Q: What is the target, and where does the binder sit?

A: It is large ribosomal subunit protein eL30, from the TACK group of archaea. The site spans helices, loops and a strand, with exposed hydrophobic side chains among polar and basic ones. All structures here are computed, and every outcome reflects how a prediction rates the interface, not a measurement.

Q: Here is the target sequence: MIDIDKAIATAVKTGKVVFGAKEAMRSVKSGKARMIMIASNTLFSTKENLGHNGRLSEIPIVTYKGNNFDLGRICGKRFPVGTLTVKEPGDSAILKLIEEIEKEQTLSKSDGGGPISG

And here is the starting minibinder, of 93 residues: SRRQAARLEKVLDEMAETFPDDFFIMHLEKIKAMKTVDDKLDYLLKLLGHMAKMVGDKKLKKLVKKMRKMNNAQIIEAAAAFVAEVAEEEANN

The predicted pose of the binder on its target:
Amino acid sequence: MIDIDKAIATAVKTGKVVFGAKEAMRSVKSGKARMIMIASNTLFSTKENLGHNGRLSEIPIVTYKGNNFDLGRICGKRFPVGTLTVKEPGDSAILKLIEEIEKEQTLSKSDGGGPISG
Amino acid sequence: SRRQAARLEKVLDEMAETFPDDFFIMHLEKIKAMKTVDDKLDYLLKLLGHMAKMVGDKKLKKLVKKMRKMNNAQIIEAAAAFVAEVAEEEANN
Repeated sequence: MIDIDKAIATAVKTGKVVFGAKEAMRSVKSGKARMIMIASNTLFSTKENLGHNGRLSEIPIVTYKGNNFDLGRICGKRFPVGTLTVKEPGDSAILKLIEEIEKEQTLSKSDGGGPISG
Repeated sequence: SRRQAARLEKVLDEMAETFPDDFFIMHLEKIKAMKTVDDKLDYLLKLLGHMAKMVGDKKLKKLVKKMRKMNNAQIIEAAAAFVAEVAEEEANN
């Protein structure tokens, strides 16, 4: 199991991470991100806009359990963080978090629901 | 004053560029909509104090306490200096 707080802190320290919904939107539209993380209290409109563009660019968007202040603290910032973009994971295990989410979604689709088909 | 209000607006704009959190920016927009510099600065100090508490920034917490004893012009410039400090820290990381 991945310690997500540790993975976030390590990615910020050793990888390439940028902050804010503006930078995240730019990254999803250009396809130049490995993943995006949003705080639990991110504005619905921001979550929807990122989700839509993320599906188009195949960039995973993961919701952090804590709010923007919690995420800011984990990132070691003096300010709240509502959205972050991982461009390079560095020494972190943050991308394995994506793999665990994908495994859960794949198993759920295989076991409980058919594919969404037209 | 109009001069103080204009200077504060510029500081709030720089703050929005430096702290890209959606909720923080919404609070800054709320401040911009207020009628008086006194109300704007009272809200701003509460916002910064809350931020300092929530992220654990003891240095900012002390700064906010000092700012509450300053006049409006001094508060505005202290806020500007804080934003510049954070922006410089982010540029170096």

What happens with D22E and V55L together?

A: Binder Asp22, in helix 2, lies against target Leu43 and hydrogen-bonds to Thr46. Binder Val55, in helix 3, touches target Arg78 and Phe79. The variant comes out far ahead in the prediction and becomes the running best, on which further substitutions are made. Glu22 adds target Ala21, and Leu55 adds target Phe69 and Pro80. Extra reach with unchanged chemistry probably helps, though either substitution could dominate. Binder Lys59 also ends up near the like-charged target Arg78.

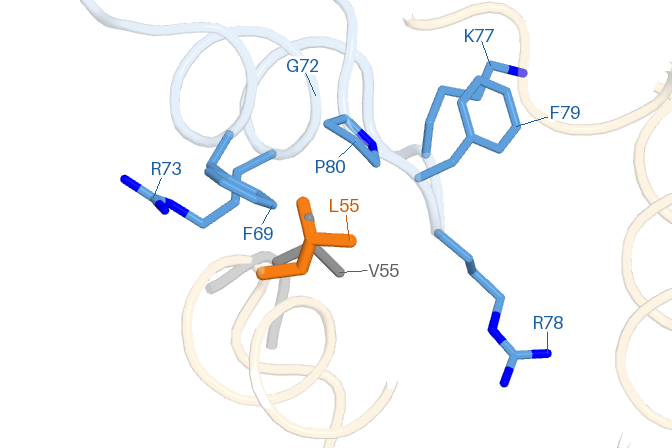
V55L, with the old side chain gray, the new one orange, and target residues including Phe69, Arg78, Phe79 and Pro80 blue. Each close-up shows one of several predicted models, with close polar atoms joined by dashes; the text goes by what most predictions agree on, which may be fewer bonds.

Q: What about D38S?

A: Binder Asp38, in helix 3, has no lasting contact with the target. Predicted affinity is essentially unchanged, so the substitution is not kept. Serine finds no partner either.

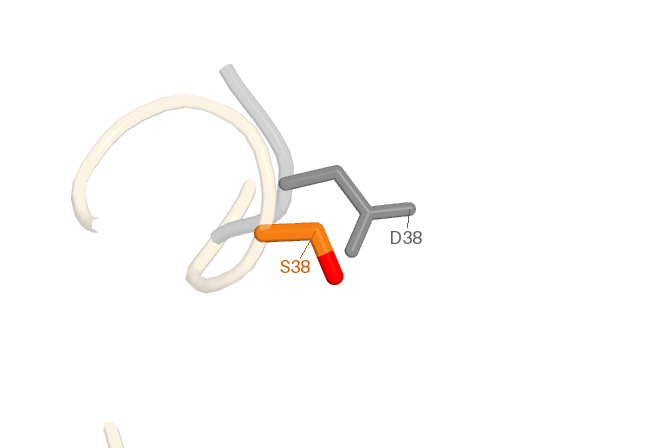
D38S, with no target residue near enough to draw.

Q: And M26Q with M54Q?

A: Binder Met26 rests on target Leu43. Binder Met54 rests on target Phe69 and has a backbone hydrogen bond to Arg73. The predicted effect is negative, and the pair is dropped. Gln26 only grazes Leu43, while Gln54 keeps Phe69 but loses the hydrogen bond. Either loss might matter.

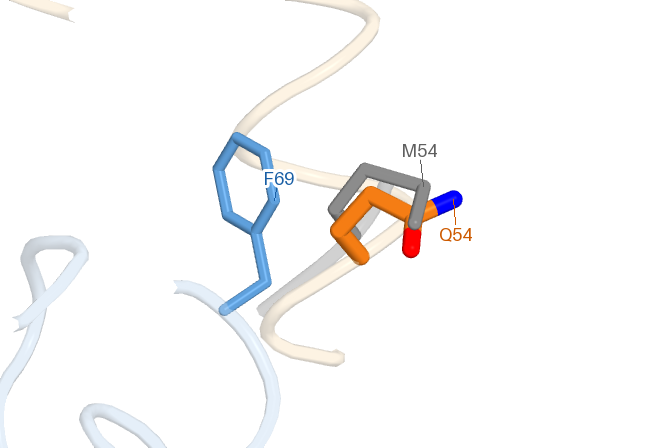
M54Q beside target Phe69.

Q: What does H27N do?

A: Binder His27, in helix 2, does not consistently reach the target. The variant is about level by the score, and the running best stands. Asparagine also stays out of the interface.

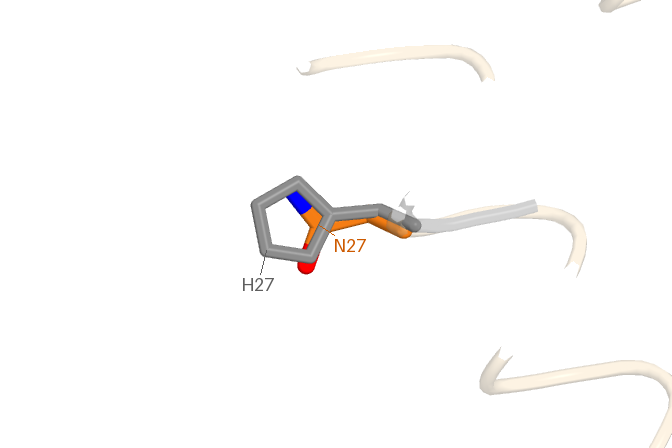
H27N, with no target residue within drawing range.

Q: What about M54Q alone?

A: Binder Met54 again starts with its contacts to target Phe69 and Arg73. The predicted effect is neutral, so methionine stays. This time Gln54 preserves both contacts. That suggests the earlier setback comes from M26Q or from the combination.

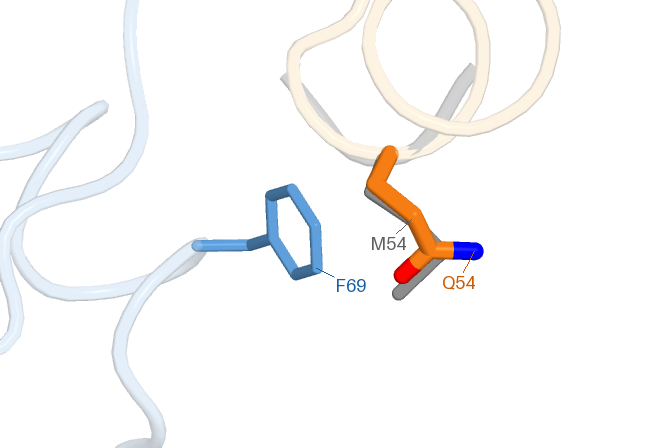
The single substitution M54Q, with target Phe69.

Q: How do E22T and E90W fare?

A: Binder Glu22 touches target Ala21, Leu43 and Thr46. Binder Glu90, in helix 5, touches target Phe79 and forms a salt bridge with Lys77. The variant falls far behind in the prediction and is discarded. It cannot be placed reliably on the target, so its contacts are unknown. Shortening one side chain and trading the other's charge for bulk are both plausible causes.

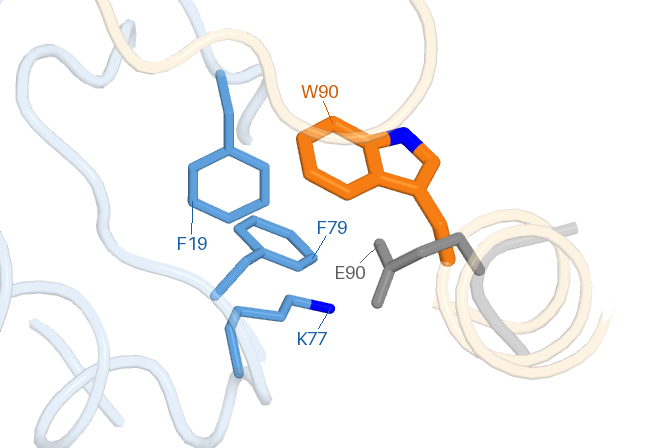
E90W, with target Phe19, Lys77 and Phe79.

Q: And F19Q with H50V?

A: The binder's own Phe19, in a loop, leans on target Phe79, and binder His50 leans on target Phe69. Predicted affinity decreases sharply, and neither is kept. Gln19 only skims Phe79 and Pro80, Val50 has no stable contact, and binder Glu22 loses target Ala21. Less cover for the target's two aromatic rings is the likely cost.

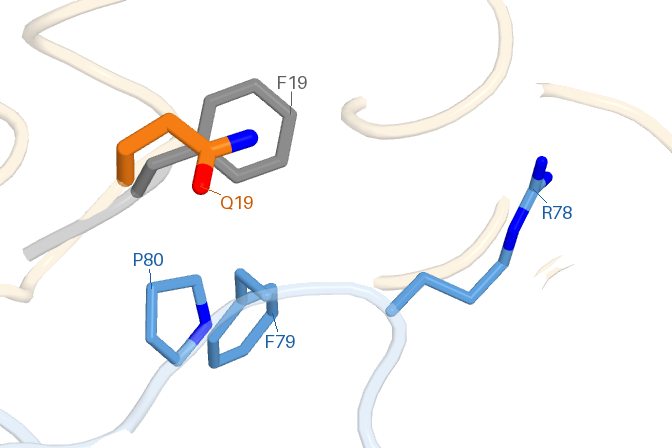
F19Q, with target Arg78, Phe79 and Pro80.

Q: What follows from E22D and L60W?

A: Binder Glu22 spans target Ala21, Leu43 and Thr46, while binder Leu60, in helix 4, just brushes target Arg78. This variant is greatly inferior by the score and is set aside. Asp22 keeps Leu43 and the Thr46 hydrogen bond but misses Ala21. Trp60 hydrogen-bonds to the backbone of Arg78. Length may matter beyond charge at position 22, although the bulky tryptophan could also be responsible.

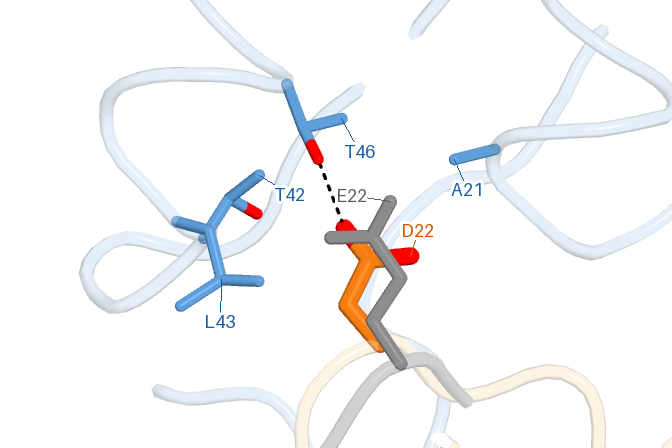
E22D, with target Ala21, Thr42, Leu43 and Thr46.

Q: What does M54E change?

A: Binder Met54 contacts target Phe69 and, through its backbone, Arg73. Predicted affinity hardly moves, and the running best remains. Glu54 retains both contacts. As with glutamine, a long side chain seems sufficient here, and a backbone hydrogen bond needs no particular side chain.

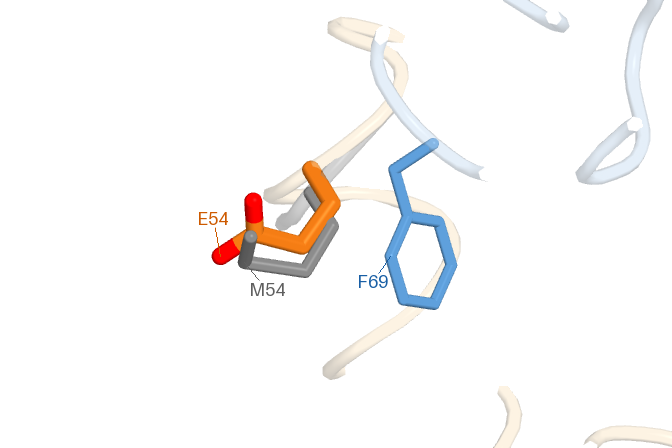
M54E next to target Phe69.

Q: What about E22A with M26R?

A: Both binder residues touch target Leu43, and Glu22 also engages Ala21 and Thr46. The predicted effect is strongly negative, so the pair is left behind. Ala22 has only a faint contact with Leu43, Arg26 still lies against it, and binder Leu55 gains target Gly72. Losing glutamate's packing and hydrogen bond is a reasonable explanation, but the new positive charge may contribute.

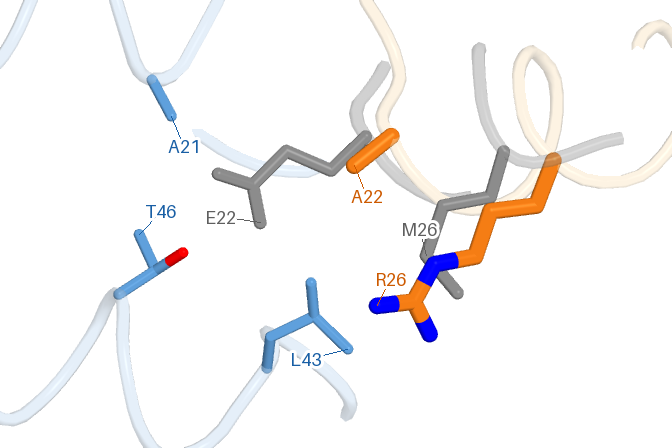
E22A and M26R, with target Ala21, Leu43 and Thr46.

Q: And F23L with L60G?

A: Binder Phe23, in helix 2, sits against target Asn41 and Leu43, and binder Leu60 grazes target Arg78. Predicted affinity increases, and both substitutions enter the running best. The new residues have the same partners, but binder Phe24 now meets target Pro80, and binder Leu55 adds target Gly72 and Arg73. Smaller side chains may let their neighbors settle closer, though the credit cannot be divided.

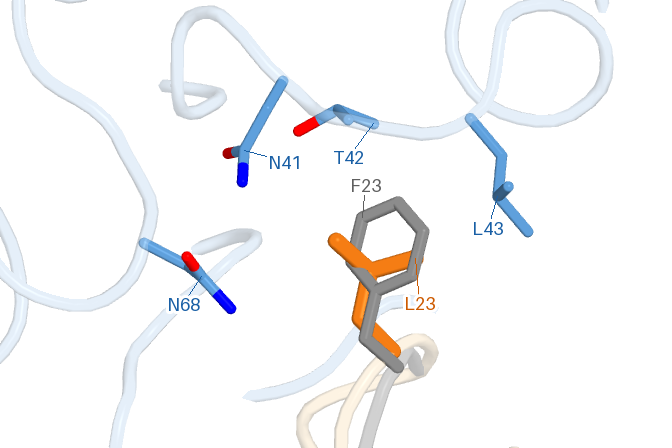
F23L, with target Asn41, Thr42, Leu43 and Asn68.

Q: What comes of L55K and E85Q?

A: Binder Leu55 nestles among target Phe69, Gly72, Arg73, Arg78, Phe79 and Pro80. Binder Glu85 forms a salt bridge with Arg78. The variant comes out far behind in the prediction and is not retained. No trustworthy pose emerges. Presumably lysine is ill suited to a hydrophobic patch flanked by arginines, while glutamine removes a complementary charge.

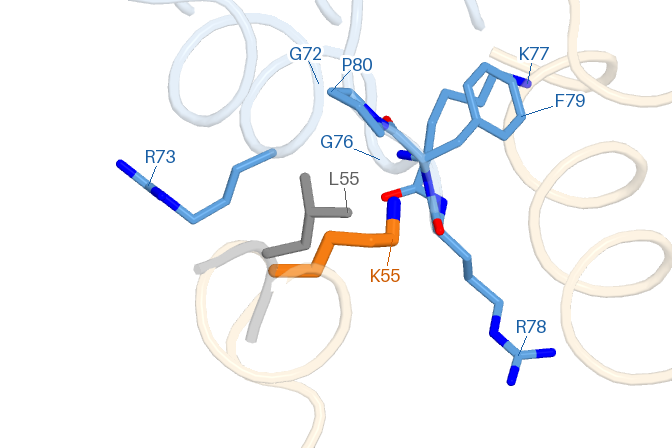
L55K, with the variant laid onto the earlier design's pose, near target residues including Arg73, Arg78, Phe79 and Pro80.

Q: How about F19Y with K59A?

A: Binder Phe19 touches target Phe79, and binder Lys59 sits near the positive charge of target Arg78. The pair is inferior by the score and is dropped. Tyr19 still touches Phe79, Ala59 scarcely reaches Arg78, and binder Glu22 loses target Ala21. Removing a repulsion would normally help, so the contacts explain this only partly.

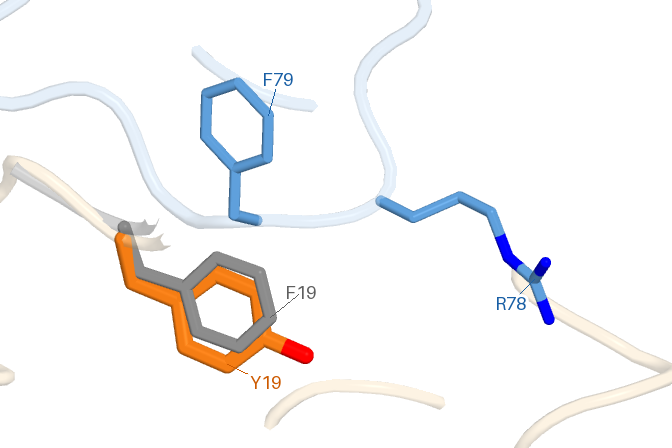
F19Y, with target Arg78 and Phe79.

Q: And L23S with M51V?

A: Binder Leu23 contacts target Asn41 and Leu43, and binder Met51, in helix 3, contacts target Phe69 and Pro80. Predicted affinity decreases, leaving the running best in place. Ser23 trades its packing for a hydrogen bond to target Asn68. Val51 reaches only Phe69, and binder Phe24 also loses Pro80. The polar gain apparently does not repay the lost packing.

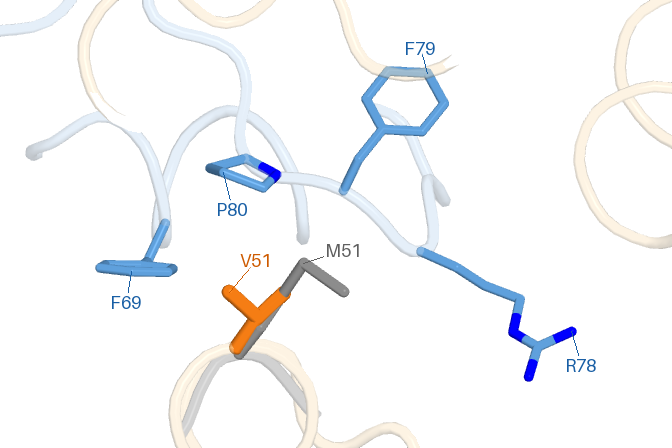
M51V, with target Phe69, Arg78, Phe79 and Pro80.

Q: What do L23R and F24I do?

A: Binder Leu23 lies on target Asn41 and Leu43, and binder Phe24 on target Pro80. A large negative effect is predicted, and neither is carried forward. The pose shifts: both new residues meet target Phe69, and Arg23 hydrogen-bonds to Asn68. Binder Pro20 leaves target Phe19, Gly20 and Phe79. New contacts from binder Val86 and Asn93 seem not to compensate for the displaced loop.

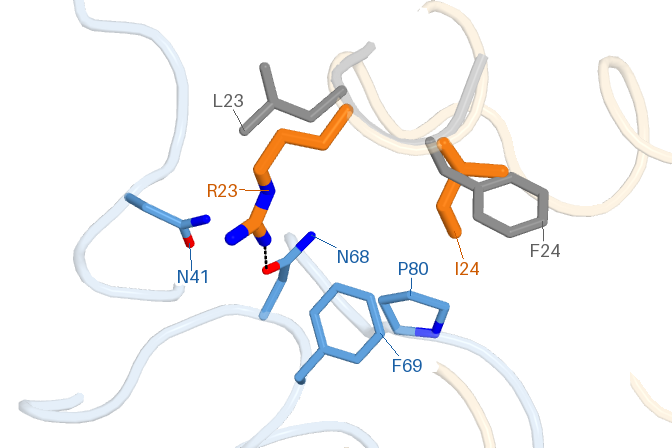
L23R and F24I, with the old binder laid onto the new pose, near target Asn41, Asn68, Phe69 and Pro80.

Q: What about L23P with L55V?

A: Binder Leu23 touches target Asn41 and Leu43, and binder Leu55 fills the patch around target Phe69 and Phe79. The variant comes out behind in the prediction and is set aside. Pro23 only brushes Asn41 and Asn68, and Val55 gives up Gly72, Arg73 and Pro80. Reduced packing probably hurts, and proline may also disturb helix 2.

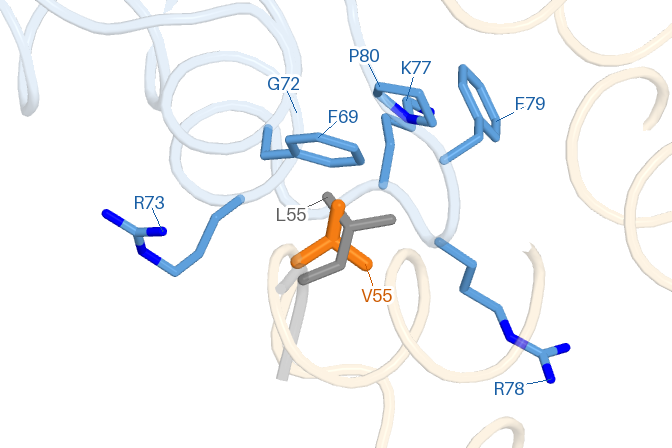
L55V, with target residues including Phe69, Gly72, Arg73 and Pro80.

Q: And F19V with E22L?

A: Binder Phe19 meets target Phe79, and binder Glu22 meets target Ala21, Leu43 and Thr46. Predicted affinity decreases steeply, so the running best holds. Val19 keeps Phe79, but Leu22 touches only Ala21 and cannot form the side-chain hydrogen bond. Binder Met54 loses its bond to target Arg73, and binder Leu55 loses target Phe69. Glutamate's polar tip may help seat the binder, though valine's share is unresolved.

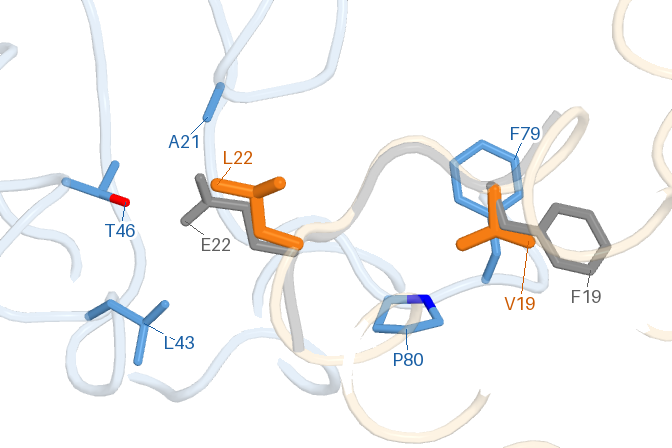
E22L and F19V, with target Ala21, Leu43, Thr46, Phe79 and Pro80.

Q: What does F19M do?

A: Binder Phe19 rests against target Phe79. This variant is superior by the score and becomes the running best. Met19 keeps that contact, and binder Met51 gains it. Binder Pro20 loses Phe79, and binder Asp21 no longer packs against target Asn68, though it hydrogen-bonds there. A long, flexible, nonpolar side chain may fit around the ring better, but the contacts do not settle the reason.

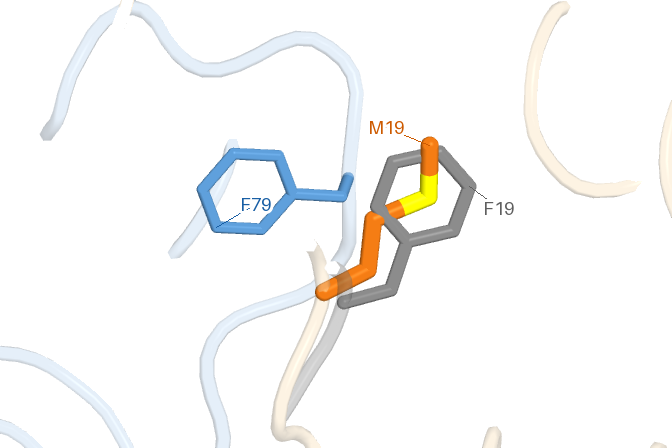
F19M beside target Phe79.

Q: Which design is best overall?

A: It carries F19M, D22E, F23L, V55L and L60G, and it comes out far ahead of the start in the prediction, with a confidently modelled interface. Its sequence is: SRRQAARLEKVLDEMAETMPDELFIMHLEKIKAMKTVDDKLDYLLKLLGHMAKMLGDKKGKKLVKKMRKMNNAQIIEAAAAFVAEVAEEEANN

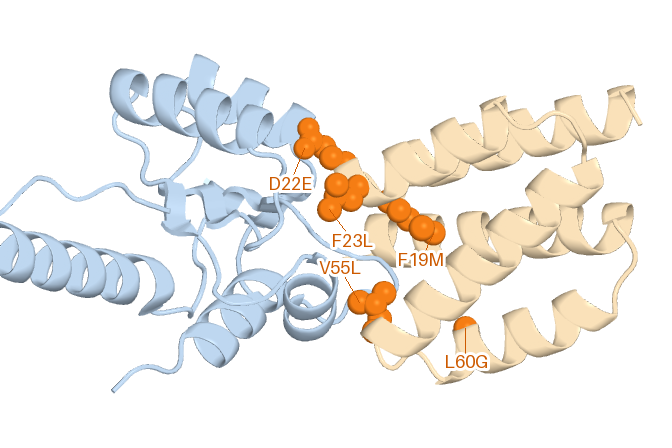
The final complex, with the target pale blue, the binder pale orange, and side chains that differ from the start as orange spheres.

Q: What does this target want from a binder?

A: The predictions favor nonpolar cover for target Phe69, Phe79 and Pro80, supplied by binder Met19, Phe24, Met51 and Leu55, with His50 alongside. They favor glutamate at binder position 22, which reaches target Ala21 while hydrogen-bonding to Thr46, and leucine at 23, against target Leu43. Binder Asp21 adds hydrogen bonds to target Asn68 and the Gly82 backbone. Acidic residues match the basic edge: binder Asp57, Glu85 and Glu89 pair with target Arg78, and binder Glu90 with target Lys77. Binder position 54 tolerates long polar side chains, and the substitutions at 27 and 38 make little difference.

The predictions disfavor variants that shorten binder position 22 or remove its polar tip, put serine, arginine or proline at 23, shrink 50, 51 or 55, place lysine at 55, or remove the acids at 85 or 90. Those warnings all come from paired substitutions, and among the gains only F19M is isolated.